# Reshaping a Minibinder for a Plant Pentacotripeptide-Repeat Protein

Our target is the pentacotripeptide-repeat region of a PRORP domain-containing protein from Mesangiospermae.

Target sequence: MKTRGVSPTAVTYSALMHGLCSVGQVEEAKIVLNEMRESRLQMNVICYTILIDGYCKIGKMNEARNIFEEMCAGGLRPNKITYTALMQGYCKIGNQSEATKLLDEMVANGVDPDRITYNTLMSGFSSEGRMDEAFKISDQMSERGLVLDEVSYTTLVDGMSSVRHRKEAASTLRGTMNDDGGT

Starting binder: SNEKLKKLLKELIELFIDFKEDFIEEVKEASDDEESIEEIEESAKFLVSMKRFMKRLMSQLRQQQ

The predicted pose of the binder on its target:
């Protein structure tokens, strides 16, 4: 009962923001974050990460990045969940270059990547057929002492299979175009 | 899970054989120009990575037994 003369807490605001983001009402969650700030509650990484993840899931990566920068400017340090949400968002829109930059930033700031981090990047490169980069990510994962799991192996094997099938399709198309050139 | 990894290893070995055969043909048909040599080097690096990946999966399967 937040209207019974008891001020909402950071926990109450976080729960409301998470609920709004889960149904795609991310702009409403941003309004809640601003209300929390105006109430002079101590801001935390959890509230910012909820909103960042919300924007990432609807593909609004510029907005997600702006919120990330606001969090950092306010003296808060992103955690593993924060970085992984951004990476997943960039991979979803096909911007693996930005996702890779975030991995480097994550390491530089002393936040240890985990299996989900590396599998996210591997999946991004693998789905684009960029297998040399996907293998490089798997090597980095191993260098950090993280054992590749079933998701890792499935991702890489599926990517290799797709590269082969694309080469087969491209060869057929070139043959068809040569025949058309004779008419 | 262990059964899935064994199936993935079999699939990976078949892919490696296919890519190796393609590489051999690529070398036979290659010209001496810089672009052709670079393509062969990229293909060779890809095969090395696949072989390393297969060894890693085989090692994990042995440890899980």
């Amino acid at each position: 009962m937040k209207t019974r003369g008891v001020s909402p807490t950071a926990v109450t605001y976080s729960a409301l923001m998470h609920g709004l983001c889960s149904v795609g009402q991310v702009e409403e969650a941003k309004i809640v974050l601003n209300e929390m700030r105006e109430s002079r509650l101590q801001m935390n990484v959890i509230c910012y990460t909820i909103l960042i993840d919300g924007y990432c899931k609807i593909g609004k990566m510029n907005e997600a990045r702006n919120i990330f920068e606001e969090m950092c400017a306010g003296g808060l340090r992103p955690n593993k969940i924060t970085y992984t949400a951004l990476m997943q968002g960039y991979c979803k829109i096909g911007n693996q270059s930005e996702a890779t930059k975030l991995l480097d930033e994550m390491v530089a700031n002393g936040v240890d990547p985990d299996r989900i981090t590396y599998n996210t990047l591997m999946s991004g490169f693998s789905s684009e057929g960029r297998m040399d980069e996907a293998f490089k990510i798997s090597d980095q994962m191993s260098e950090r002492g993280l054992v590749l799991d079933e998701v890792s192996y499935t991702t890489l094997v599926d990517g290799m299979s797709s590269v082969r099938h694309r080469k087969e399709a491209a060869s057929t198309l070139r043959g068809t175009m040569n025949d058309d050139g004779g008419t | 899970s262990n059964e899935k990894l064994k199936k993935l290893l079999k699939e990976l070995i078949e892919l490696f054989i296919d890519f190796k055969e393609d590489f051999i043909e690529e070398v036979k048909e290659a010209s001496d120009d810089e672009e052709s040599i670079e393509e062969i080097e990229e293909s060779a690096k890809f095969l090395v990575s696949m072989k390393r990946f297969m060894k890693r999966l085989m090692s994990q399967l042995r440890q899980q037994q």

Every structure and binding effect here is computed rather than measured, however believable it looks.

## Round 1: L15→F/F19→L

We begin on the binder's first helix with L15→F/F19→L. L15 rests against the target's M160, S161 and R164, and F19 against its V163 and R164.

The predicted effect is strongly negative, and the model cannot place the variant reliably. The exchange preserves overall hydrophobicity, so perhaps it matters where the ring sits, though either substitution could be responsible.

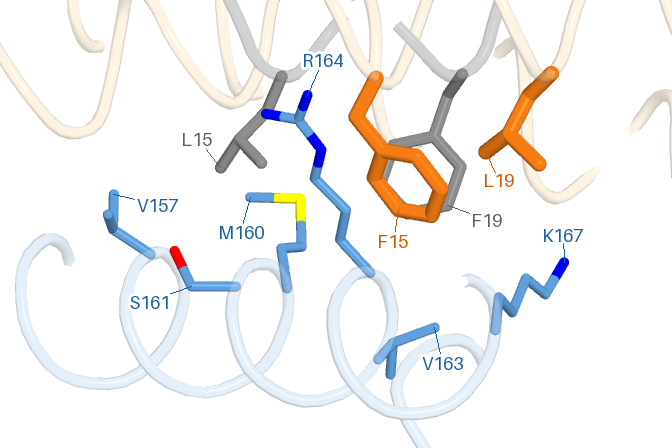
L15→F/F19→L near target M160, S161, V163 and R164, with old side chains gray, new ones orange and target residues blue. Each close-up shows one of several predicted models, with close polar atoms joined by dashes; some don't hold up in repeat predictions, and the text doesn't count them.

## Round 2: E11→R

On the same helix, we try E11→R. The glutamate touches the target's V157 and lies near its negatively charged D158.

This variant is a better predicted binder and becomes the current lead. Arginine keeps the V157 contact, forms a salt bridge with D158 and hydrogen-bonds to target S161. Turning repulsion into attraction is the likely explanation.

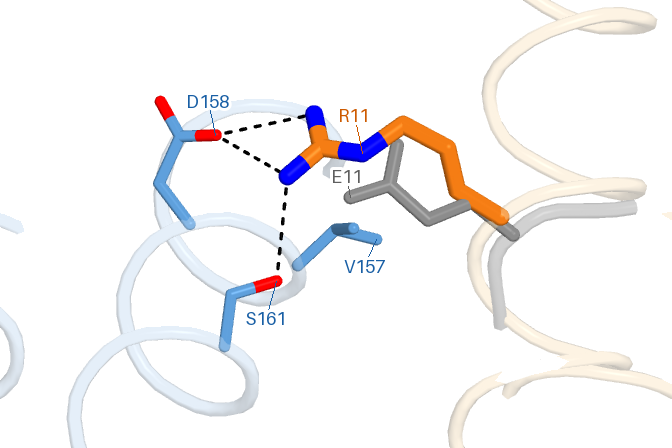
E11→R beside target V157, D158 and S161.

## Round 3: S49→A/Q60→D

Now we move to the second helix for S49→A/Q60→D. S49 touches the target's F135. Q60 lies against target Y153 and hydrogen-bonds both to it and to the backbone of L148.

The pair is predicted to be harmless but brings no gain, so the current lead stays. Alanine still meets F135, while aspartate retains only the hydrogen bond to Y153. Q60's other contacts may be dispensable, or alanine may offset their loss.

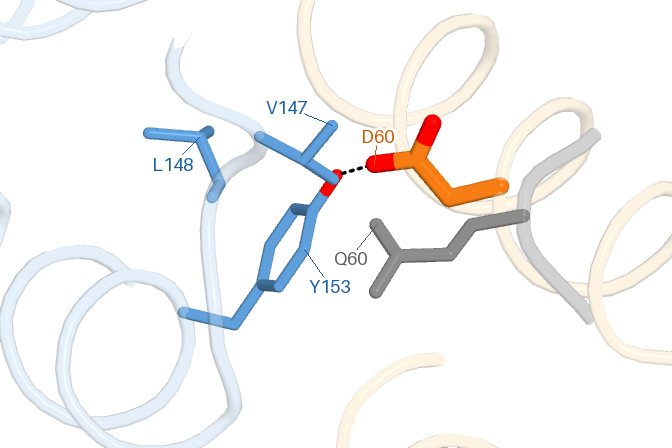
Q60→D beside target V147, L148 and Y153.

## Round 4: R11→Y/S43→A/F53→L/L57→N

Next comes R11→Y/S43→A/F53→L/L57→N. R11 pairs with the target's D158, and S43 just grazes its K167. F53 sits among target F135, S138, L148 and L156, while L57 leans on Y153.

By the model, this variant is far less likely to bind, and no dependable pose emerges. Losing the salt bridge and placing polar asparagine by an aromatic ring are both plausible costs, but we cannot separate the substitutions.

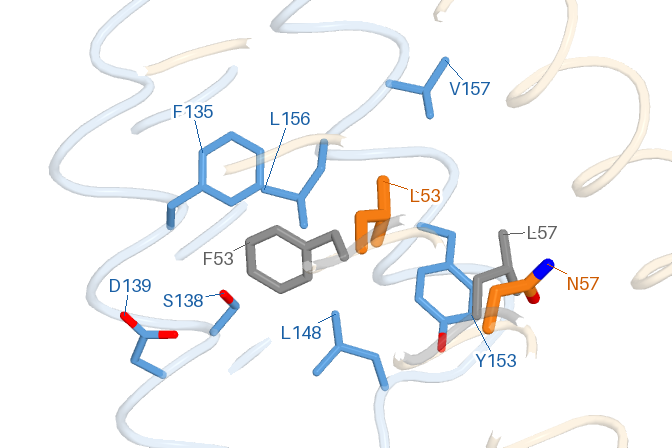
F53→L/L57→N near target F135, L148, Y153 and L156.

## Round 5: L12→K

With L12→K, we change a first-helix leucine that nestles against the target's V157 and M160.

The calculation strongly disfavors it and leaves the binding arrangement uncertain. Lysine probably brings a charge into a nonpolar patch, where shedding water is expensive.

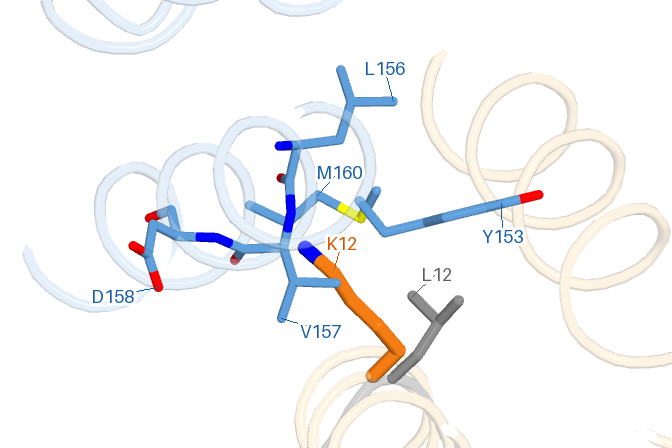
L12→K near target V157 and M160.

## Round 6: K4→Q/Q60→G

K4→Q/Q60→G alters both ends of the binder. K4 forms a salt bridge with the target's E150, and Q60 hydrogen-bonds to its L148 and Y153.

The result is a poorer predicted binder than the current lead. Glutamine touches E150 without the charge pairing, and glycine makes no lasting contact. The binder's R56 gains hydrogen bonds to target S138 and Y153, evidently without making up the difference. Either loss could matter, as could glycine's tendency to loosen helices.

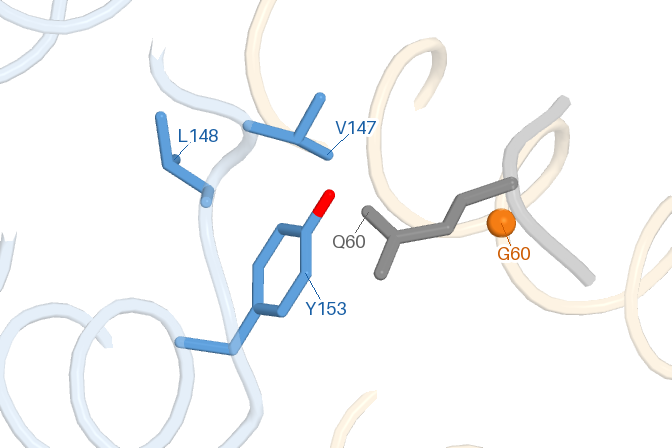
Q60→G beside target V147, L148 and Y153.

## Round 7: F46→L

F46→L replaces a second-helix ring that lies against the target's M131, F135 and M160.

The predicted effect is neutral, and we keep the current lead. Leucine reaches the same residues. Nearby, the binder's F19 picks up target M160 and its M50 picks up F135, while L12 loses M160 and L5 loses E150. This patch apparently accepts a hydrophobic side chain without a ring.

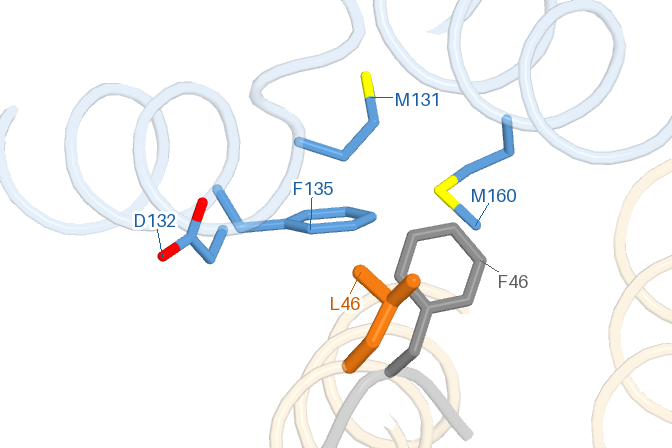
F46→L among target M131, F135 and M160.

## Round 8: L8→F/F46→W/F53→E/Q60→S

Now consider L8→F/F46→W/F53→E/Q60→S. L8 contacts the target's Y153, T154 and V157. F46 and F53 both touch its F135, and Q60 bonds to its L148 and Y153.

This combination is predicted to be very harmful, with no trustworthy pose. Glutamate would put a charge among largely nonpolar neighbors, and the bigger rings might crowd the interface, but the blame cannot be assigned.

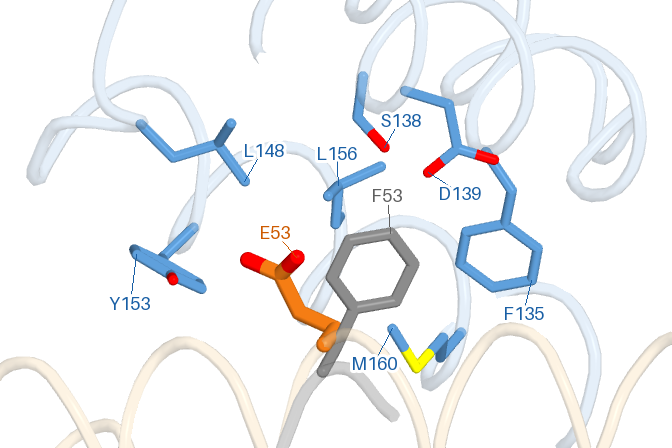
F53→E near target F135, S138, L148 and L156.

## Round 9: L5→D

Near the start of the first helix, L5→D changes a leucine that touches the target's E150.

The variant is a much poorer predicted binder, and its placement is unresolved. Aspartate would probably repel E150, and losing leucine may also weaken the binder's own packing.

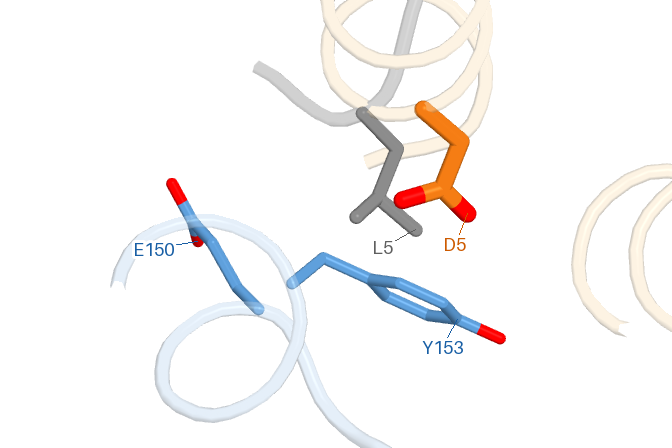
L5→D near target E150 and Y153.

## Round 10: D33→S/F53→T

Here we have D33→S/F53→T. D33 occupies a binder loop with no persistent target contact. F53 touches the target's F135, S138, L148 and L156.

The calculation favors this pair, making it the current lead. S33 remains off the interface, and T53 trades the ring's contacts for target Y153. The binder's F19, M50 and R56 gain contacts with M160, F135 and S142, respectively, while L15 loses S161.

A smaller side chain may let the helices settle differently. But the earlier leucine and glutamate at 53 came with other changes, and the loop substitution may contribute here, so threonine's own effect remains uncertain.

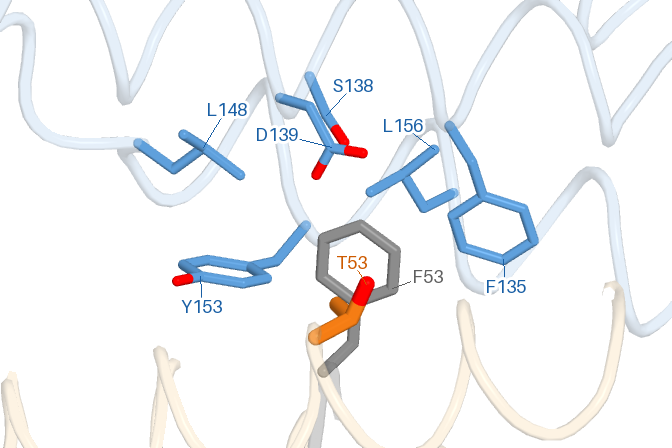
F53→T near target F135, L148, Y153 and L156.

## Round 11: R11→K/L12→H/L15→I/R52→F

We turn to R11→K/L12→H/L15→I/R52→F. R11 and R52 form salt bridges with the target's D158 and D139, respectively. Both leucines cover its V157 and M160.

The predicted effect is sharply negative, and the model settles on no convincing complex. Phenylalanine cannot replace a salt bridge, and histidine adds polarity to a greasy patch. Even the conservative substitutions could contribute.

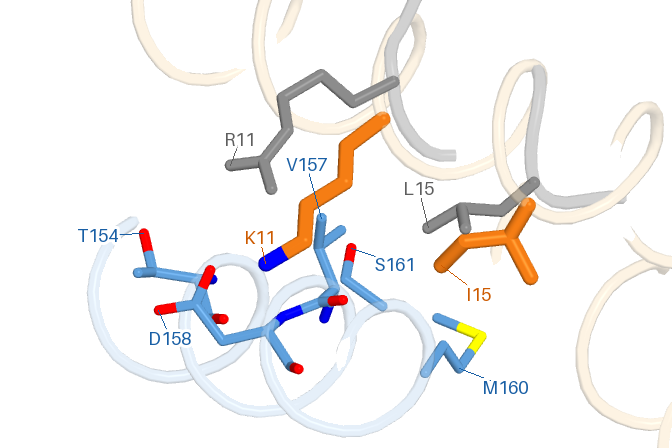
R11→K/L15→I near target V157, D158, M160 and S161.

## Round 12: L12→I/R52→K/R56→E/L57→V

In L12→I/R52→K/R56→E/L57→V, both original arginines pair with the target's D139, and R56 also touches its S142 and L148. L12 meets target V157 and M160, and L57 meets Y153.

This variant is much less likely to bind, by the model, and lacks a credible pose. Glutamate facing D139 is an obvious suspect, although isoleucine and valine also suit helices less well than leucine.

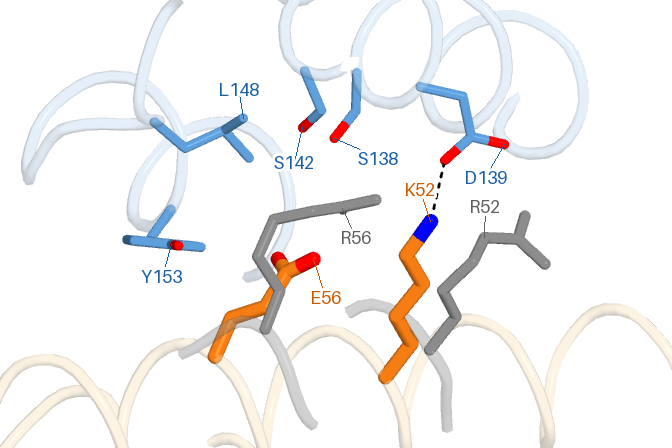
R52→K/R56→E near target D139, S142 and L148.

## Round 13: K20→Y/E26→L/F46→L/S49→A

K20→Y/E26→L/F46→L/S49→A combines new substitutions with familiar ones. K20 and E26, on the first helix, have no regular target contacts. F46 touches the target's M131 and F135, and S49 touches F135.

Together they are predicted to be helpful, and all pass into the current lead. L46 keeps its predecessor's contacts and adds target M160, while A49 stays on F135. The binder's T53 gains F135, and L12 loses M160. Y20 and L26 remain off the interface.

Improved nonpolar packing around F135 is plausible. Yet F46→L alone and S49→A with Q60→D made little difference earlier, so these contacts do not fully explain the gain.

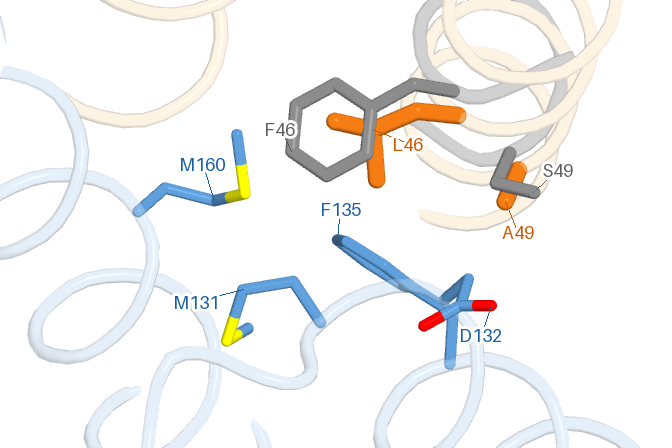
F46→L/S49→A beside target M131, F135 and M160.

## Round 14: L57→W

L57→W changes the second-helix leucine resting on the target's Y153.

The substitution is heavily disfavored by the calculation. Tryptophan still touches Y153, but the binder's R56 loses its packing against L148, and Q60 its packing against Y153. The bulky ring probably pushes its neighbors out of position.

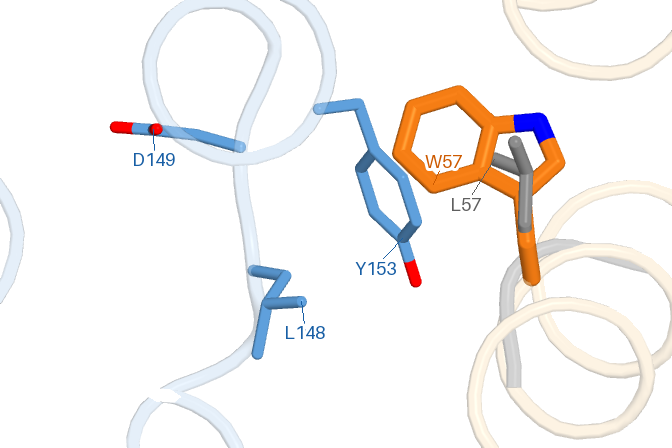
L57→W near target L148, D149 and Y153.

## Round 15: A49→L

With A49→L, we change the alanine facing the target's F135.

The predicted effect is large and negative. Leucine keeps that contact, and new ones appear, including a salt bridge from binder K45 to target D132. However, the binder's L15 loses V157, and F19 loses M160 and V163. Serine and alanine both fit here, so leucine's extra bulk probably shifts the binder and disturbs the first helix's packing.

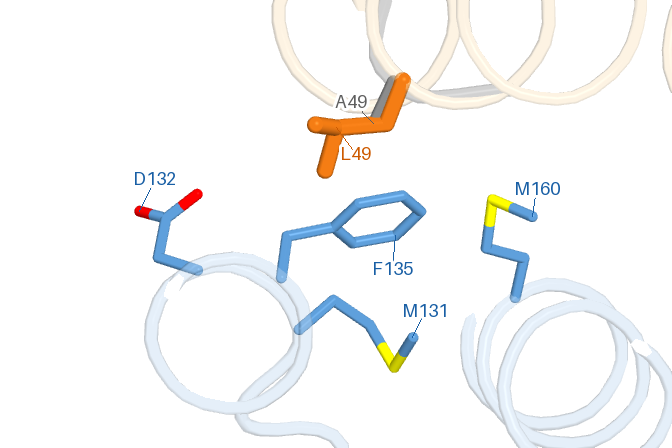
A49→L near target M131, F135 and M160.

## What the predictions favor

The best design comes from round 13 and carries E11→R/K20→Y/E26→L/D33→S/F46→L/S49→A/F53→T. It is a far better predicted binder than our starting point, with a confidently modelled interface.

Final binder: SNEKLKKLLKRLIELFIDFYEDFIELVKEASDSEESIEEIEESAKLLVAMKRTMKRLMSQLRQQQ

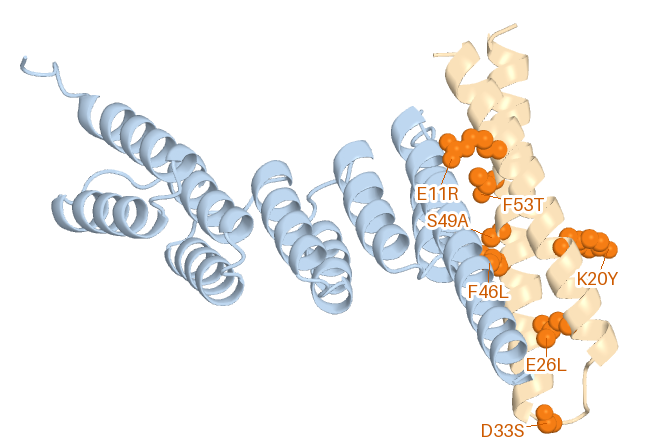
The final complex, with the target pale blue, the binder pale orange and substituted side chains as orange spheres.

The predictions favor a nonpolar center. Binder L8, L12, L15 and F19 follow the target surface from Y153 through V157 and M160 to V163, while L46 and M50 cover F135 and M160. Position 46 accepts leucine or phenylalanine. Position 49 favors a small side chain, threonine is accommodated at 53, and leucine suits 57 beside Y153.

Around that center, the favored design complements the target's charges: R11 faces D158, R52 and R56 face D139, and D18 faces R164. The support is clearest for R11, which was tested alone. Q60 adds hydrogen bonds to target L148 and Y153, though aspartate appears tolerable there.

The calculations argue against lysine at binder position 12, aspartate at 5 near target E150, and extra bulk at 49 or 57, where a larger side chain can keep its own contact while costing other residues theirs.